# An Antibody Interface with a DNA Repair Methyltransferase

The target was methylated-DNA--[protein]-cysteine S-methyltransferase, which repairs DNA by transferring an alkyl group onto one of its own cysteines. The site comprised helices and loops near its amino terminus, together with loops from farther along the chain.

Target sequence: MTVKFQEAVLNRVKQIPKGKVTTYGEIARVITGTVTAARAVGQAVARNQYPIIIPCHRVVRSSGDLGGYSLGLDKKIGLLSAEGIEIIGGKILNFEQVLFLFQEKNKRRKSSCVLIRSL

Starting antibody Fv: VH: QVQLVQSGAEVKKPGSSVKVSCKASGYTSPSASDNWVRQAPGQGLEYLGIIYPYHGTANYNEKFKGRVTITADKSTSTAYMELSSLRSEDTAVYYCARTDPDKDYDLYAVHVWGQGTMVTVSS VL: DVVMTQSPLSLPVTLGQPASISCRSSQSAENEYGLTYLYWFQQRPGQSPRRLIYQVSNRDSGVPDRFSGSGSGTDFTLKISRVEAEDVGVYYCMQERSGLWTFGQGTKLEIK

Predicted structure:
């Protein structure tokens, strides 16, 4: 696993909106075109030096089970619950309703864009 | 355990279309993908394309772009492959294959194949 | 376009002896992220294909340890340490690139 792959993964994690989750497989798909890199995505997420700032707590298993988290499962539950995501028995309730899917394979012009700049 | 069951064999005339279905039973997930592959008699495997049912996007081998359409109905867990303007060289067994995260190993995909659907194109 | 070339195309083997199948890609199978999506499939007579090896060397669930994959760059190998009667069939290498699959021609393994 390369530094380039690590950066690609964490850049996609940054795009997951508050109150939503995505899966390791979905990140793998949008980066590589297939879900088969999901294990490598999990490793990249586990190596995240800036949890919370880069919201890797929003990356879960495709079943809706939470999976691991670098700061521990209790912290992951707390962060997700604070975002309005209900979790029962380590599994996300109404998973389809909070699931975030990346819509673009390549950079595409959108009808409206929000630019966040610090000057 | 995921199983894929495909629709039955078809005999078609040149110039017509065929639509093959692939129904998943058992565990499935929003990250699942369905791939379509064909095999002409006595020949090797040839890739047609992919769909991600939850995302709804499909991507095609350029050789078949314009003739193949891959769709999915996630409510019935069924993917479809439609091939139009059939020719005799389209006679083949058509397979669907699913990649789906393993329930016991949440970070790696399971790969399962359907039983195949024979499509014969003859006049 | 990527071309996958297998060698040999026909492989008669004596029971209990090793078998080796070569697969060459016209371009490096390693992507810009350092990942190599090279797979091996087995198709027994009258059956659908099944995946044996994913990402060069990882055995799929239920695949006997007599099967091993290796290689890098453009050159890859599937080995069967001791061929059994149930191993008869056609073996395909496959490269996944940009979400699309490219198969080799297949290698027919048969018991002589």

All structures and binding outcomes were computed, and none was tested by experiment. Numbering is sequential along each chain. Antibody residues are marked heavy or light, and all other numbered residues belong to the target. Each candidate was made from the parent sequence, the best design up to that point.

## CDR-L1 and the neighbouring heavy loops

With heavy N59S, light E32R and light Y37R present, the first candidate's hold on the target was predicted to loosen. Heavy Asn59 had made no steady contact, but light Glu32 had formed a salt bridge with Lys4, and light Tyr37 had rested on Ala37. The candidate could not be placed reliably, so repulsion between arginine and Lys4 was only a possible explanation. The parent sequence was retained.

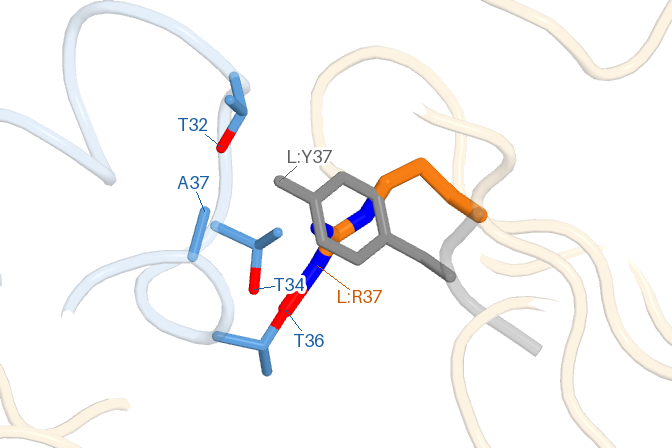
Light Y37R is shown near target Thr34 and Ala37, with the old side chain gray, the new one orange and target residues blue. These views use one predicted model apiece and draw its polar contacts as dashes; only those that persist from model to model count as bonds in the text.

The next candidate, carrying heavy P30I, heavy L107H and light Y37F, was modelled as a probably better binder. Heavy Ile30 kept proline's contact with Leu99 and added Thr23. Light Phe37, lacking tyrosine's hydroxyl, lay against Thr32 and Thr34 as well as Ala37. Heavy His107 only grazed Arg39, whereas leucine had engaged both Tyr24 and Arg39. The gains may have outweighed that loss, and all three replacements were carried forward.

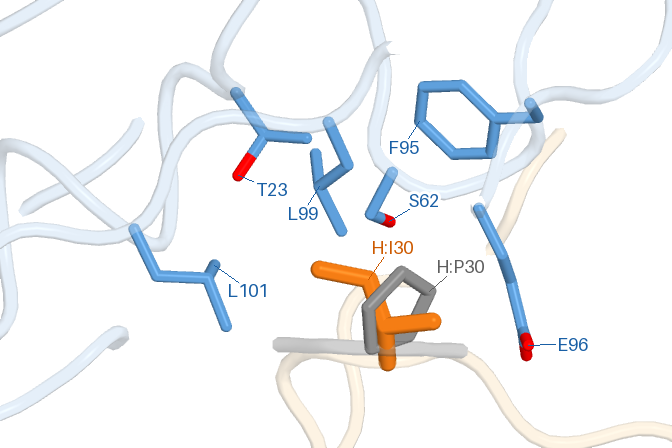
Heavy P30I is shown with target Thr23, Ser62, Leu99 and Leu101.

Incorporating light Y33W and G99L left predicted affinity about the same. Light Tyr33 had touched Lys4, Phe5, Ala8 and Ile31 while its backbone bonded to Thr2. Tryptophan kept these contacts, reached Thr32 and added a main-chain hydrogen bond with Thr2. Light Leu99 settled against Gly33, which glycine had scarcely reached. The extra contact brought no clear benefit, and neither replacement was kept.

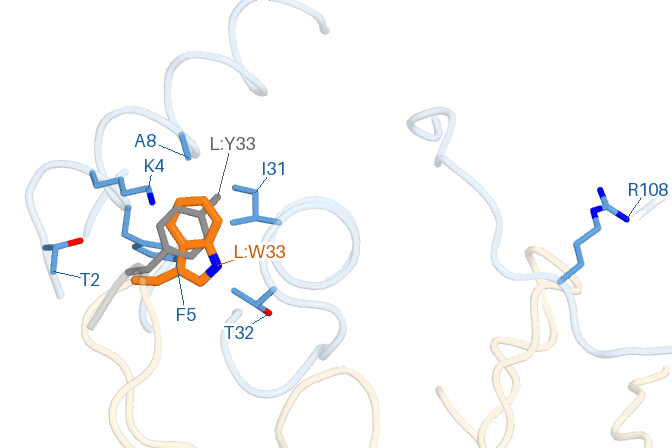
Light Y33W is shown with target Thr2, Lys4, Phe5, Ala8 and Ile31.

When light L35I and F37N were present, the antibody's grip was expected to weaken. Light Leu35 had contacted Phe5, and light Phe37 had covered Thr32, Thr34 and Ala37. No dependable complex emerged, although a small polar amide would plausibly cover that surface less well than a ring. The replacements were not tested separately, and both were discarded.

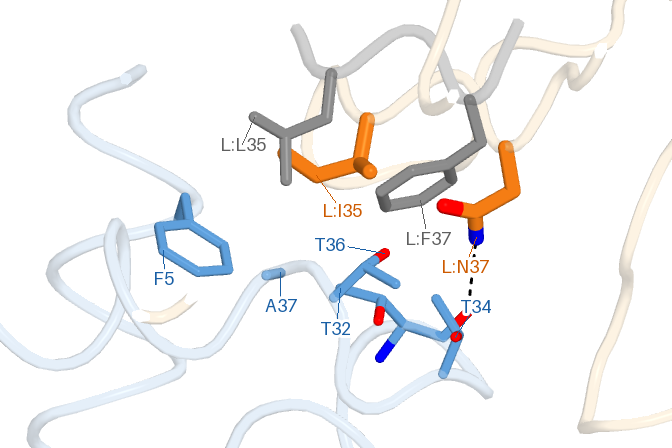
Light F37N and L35I are shown with target Phe5, Thr32, Thr34 and Ala37.

## CDR-H2 and Arg29

Heavy H55D, made alone, gave what was predicted to be a better binder. Histidine had hydrogen-bonded to Glu26 and leaned on Arg29 and Leu101. Aspartate instead formed a salt bridge with Arg29, suggesting that a negative charge suited this position. Elsewhere, heavy Asp104 gained contact with Tyr24, and heavy Tyr108 with Arg39. This candidate became the parent sequence.

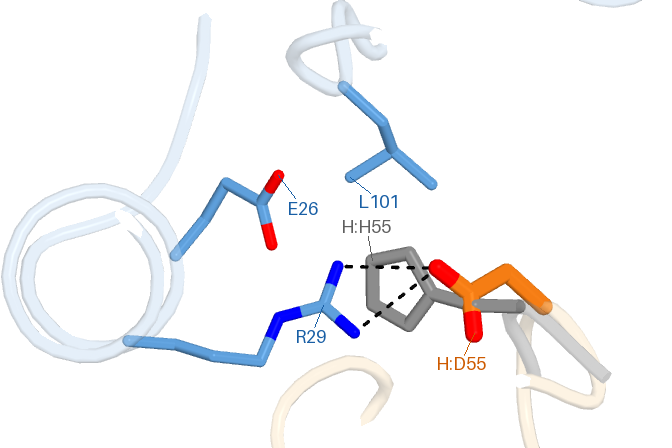
Heavy H55D is shown with target Glu26, Arg29 and Leu101.

## The heavy loops around Val35 and Arg39

Incorporating heavy P101Y and light N31Y sharply reduced predicted affinity. Heavy Pro101 had sat against Val35, while light Asn31 had only brushed Thr32. Bulky rings may have crowded the interface, or losing proline may have altered CDR-H3, but no trustworthy structure was available to decide. The parent sequence stood.

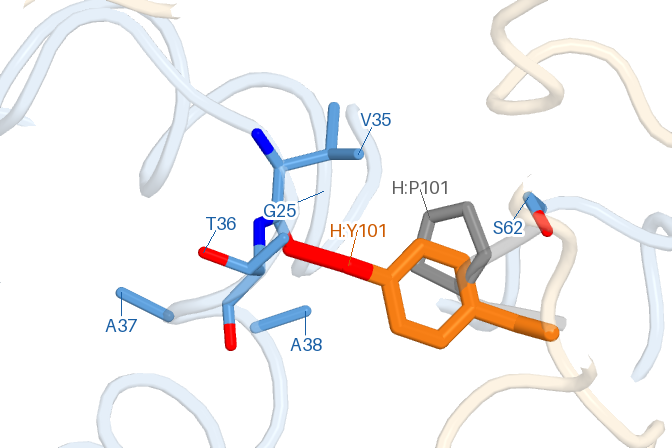
Heavy P101Y is shown with target Gly25, Val35, Ala38 and Ser62.

With heavy D100Q in place, the modelled hold on the target tightened. Aspartate had lacked a steady partner and glutamine barely reached Val35, so direct contact explained little. The antibody shifted, however: heavy Ser31 exchanged its hydrogen bond to Thr23 for one to Glu26, heavy Tyr52 pressed against Gly33, and heavy Asp55 against Arg29. Heavy Ile30 left Thr23 and Ser62. Removing the charge may have favored this new seating, and the replacement was kept.

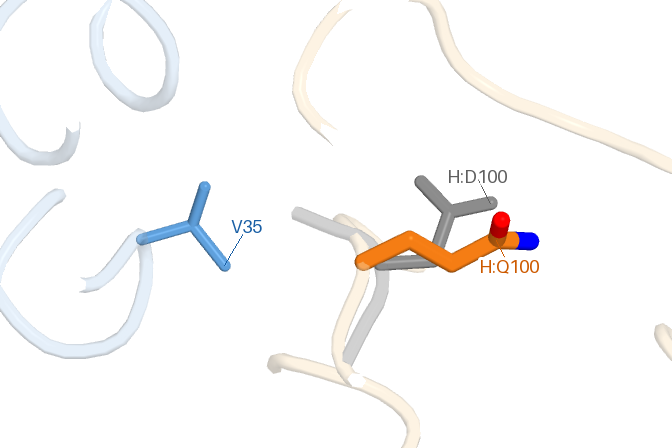
Heavy D100Q is shown near target Val35, with the old binder laid onto the new pose.

Heavy S31L combined with heavy Q100D was assessed computationally as a far worse binder. Leucine could not supply serine's side-chain hydrogen bond to Glu26, and aspartate reversed the preceding replacement beside Val35. Either could have contributed, and the bound arrangement was too uncertain to interpret. Neither was retained.

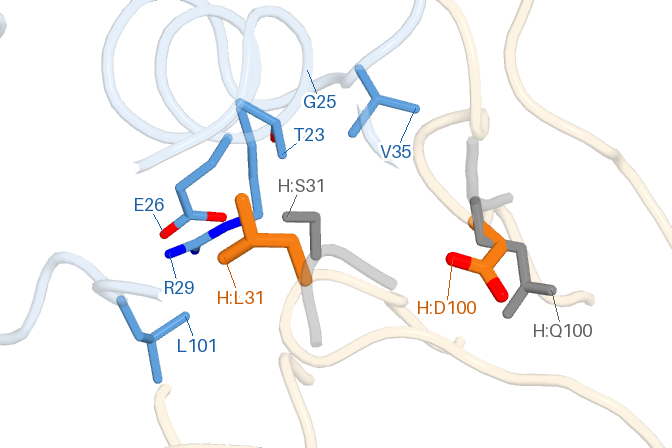
Heavy S31L and Q100D are shown near target Glu26 and Val35, with the variant laid onto the earlier design's pose.

Introducing heavy P101A alone lowered predicted affinity. Where proline had fitted against Val35, alanine only skimmed Val35 and Ser62, and heavy Asp106 lost its packing against Ser62. The proline ring probably provided both nonpolar contact and a constraint on loop shape, a reading consistent with the earlier tyrosine candidate. Proline stayed.

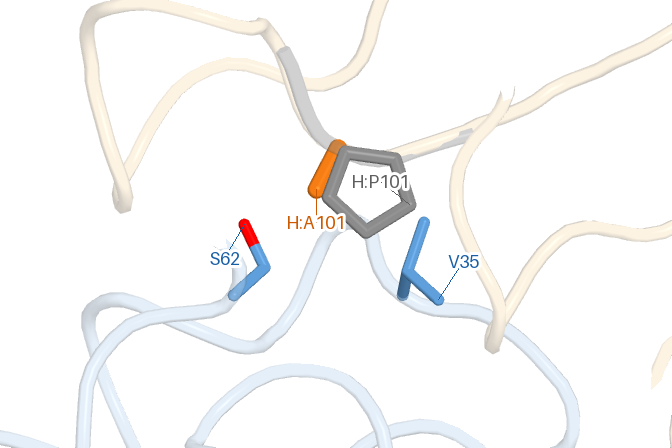
Heavy P101A is shown with target Val35 and Ser62.

Provided heavy Y105N and H107L were present, binding was predicted to tighten. Histidine had contacted only Arg39, whereas heavy Leu107 spanned Tyr24, Ala38 and Arg39, a patch offering nonpolar surface to a branched side chain. Heavy Asn105 lightly touched Arg39 and Arg61, where tyrosine had made no lasting contact. Heavy Asp106 also gained a salt bridge with Arg61, and heavy Asp55 a hydrogen bond to the Glu104 backbone. Both replacements entered the parent sequence, their separate contributions unresolved.

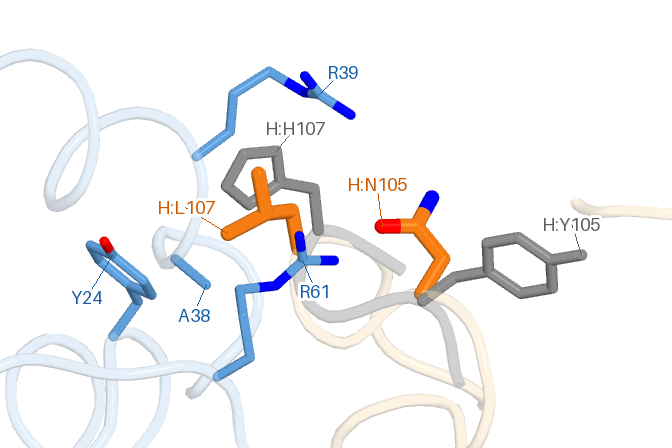
Heavy H107L and Y105N are shown with target Tyr24, Ala38, Arg39 and Arg61.

## Glu26 and the amino-terminal helix

The candidate bearing heavy S31T, heavy T57S and light E32Y was modelled as a much poorer binder. Heavy Thr31 touched Glu26 without serine's hydrogen bond, and light Tyr32 touched Lys4 without glutamate's salt bridge. Heavy Ser57 kept a glancing contact with Lys105 but not Glu104, while heavy Asp55 lost its bond to the Glu104 backbone. Simple contact apparently could not substitute for paired polar groups. All three replacements were dropped.

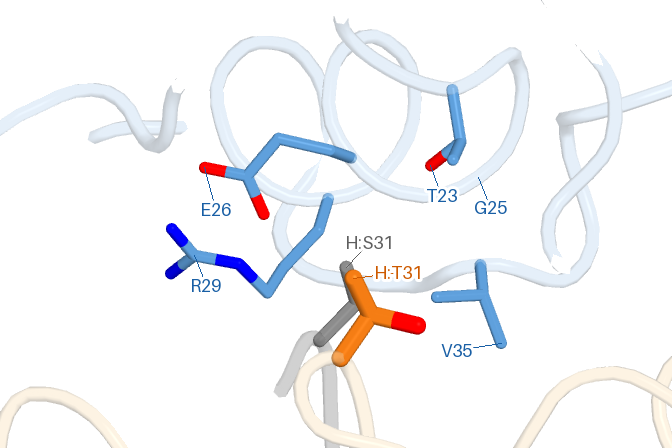
Heavy S31T is shown with target Thr23, Gly25, Glu26 and Arg29.

Incorporating light Y33F did not appreciably alter expected affinity. Phenylalanine preserved tyrosine's backbone hydrogen bond to Thr2 and its contacts with Lys4, Phe5, Ala8 and Ile31. Together with the tryptophan candidate, this suggested that an aromatic ring sufficed without the hydroxyl. The parent sequence kept tyrosine.

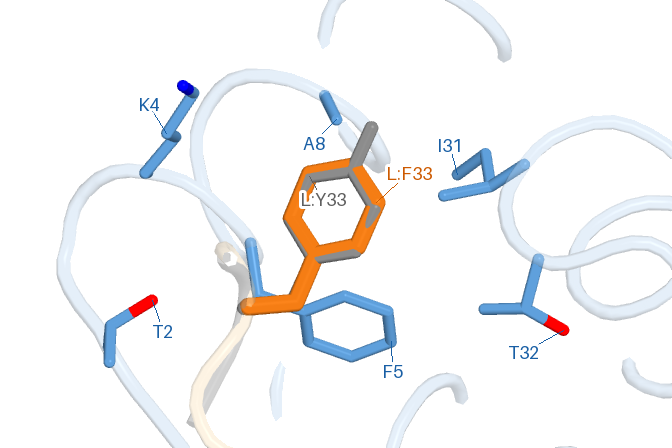
Light Y33F is shown with target Thr2, Lys4, Phe5, Ala8 and Ile31.

## The loop around Leu101

With heavy I30P and light Q55S present, the predicted hold strengthened. Isoleucine had contacted Leu99 and Leu101, while proline kept only Leu101. Light Ser55, like glutamine before it, barely met Thr36, which gained contact with light Phe37 and lost it with heavy Ala109. These small changes did not clearly explain the improvement. Both replacements were carried forward.

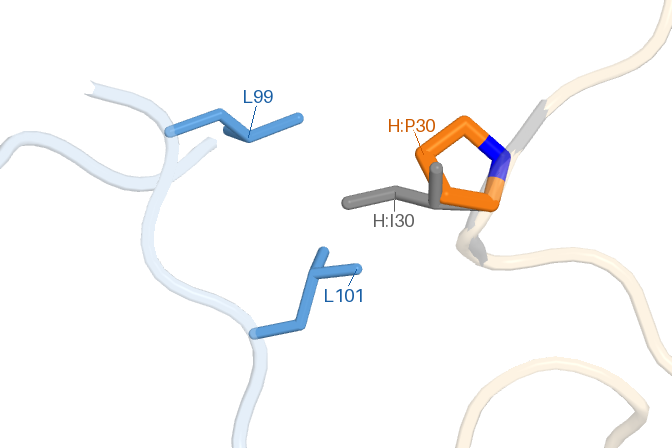
Heavy I30P is shown with target Leu99 and Leu101.

Heavy D55H, L107P and H111L together gave a probably weaker binder in the prediction. Heavy His55 hydrogen-bonded to Glu26, Arg29 and the Phe102 backbone but gave up the salt bridge with Arg29. Heavy Pro107 retained Arg39 while losing Tyr24 and Ala38, and neither residue at heavy position 111 steadily touched the target. The bridge from heavy Asp106 to Arg61 also disappeared. Lost charge pairing and packing plausibly accounted for the decline, and the candidate was set aside.

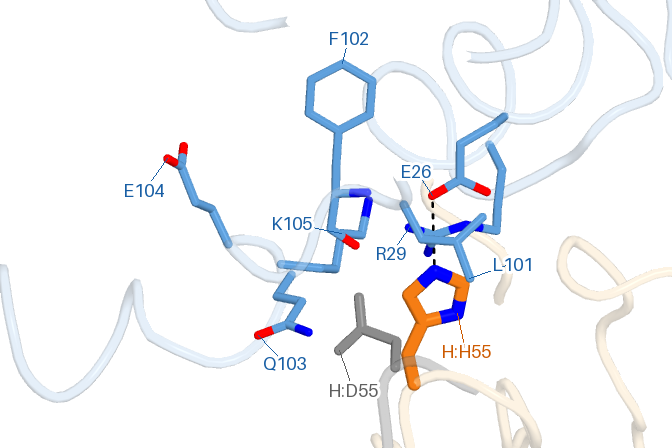
Heavy D55H is shown with target Glu26, Arg29, Phe102 and Glu104.

## The interface as a whole

The best design was the candidate that received heavy I30P and light Q55S. It differed from the start by heavy H55D, D100Q and Y105N and light Y37F and Q55S, and was predicted to bind far better, with a confidently modelled interface.

Final sequence: VH: QVQLVQSGAEVKKPGSSVKVSCKASGYTSPSASDNWVRQAPGQGLEYLGIIYPYDGTANYNEKFKGRVTITADKSTSTAYMELSSLRSEDTAVYYCARTQPDKDNDLYAVHVWGQGTMVTVSS VL: DVVMTQSPLSLPVTLGQPASISCRSSQSAENEYGLTFLYWFQQRPGQSPRRLIYSVSNRDSGVPDRFSGSGSGTDFTLKISRVEAEDVGVYYCMQERSGLWTFGQGTKLEIK

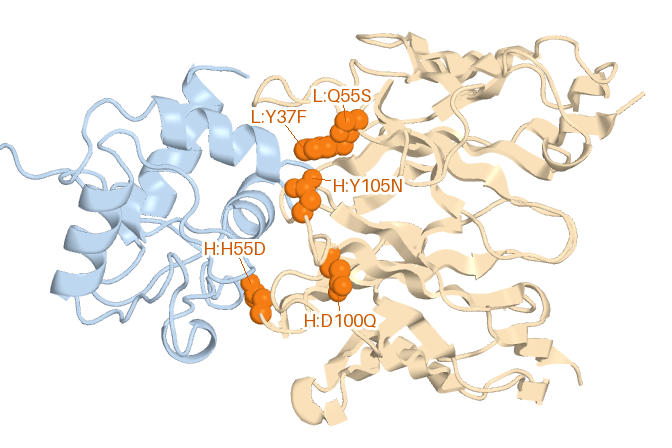
The final complex is shown with the target pale blue, the binder pale orange and side chains differing from the start as orange spheres.

The predictions favored acidic partners for the target's basic residues: heavy Asp55 for Arg29, heavy Asp106 for Arg61 and light Glu32 for Lys4. Among these, only heavy Asp55 was tested alone. Single replacements also supported neutral glutamine at heavy position 100 and proline at heavy position 101, beside Val35, while light position 33 tolerated each aromatic ring tried.

With less certainty, the predictions favored a small hydrogen-bonding serine at heavy position 31, facing Glu26, and phenylalanine at light position 37, against Thr34 and Ala37. Leucine at heavy position 107 covered Tyr24, Ala38 and Arg39 most fully, although histidine also appeared in an improved candidate. The changes to avoid were those that broke salt bridges, enlarged heavy Ser31, replaced heavy Pro101, or put a charged or small polar side chain at light position 37.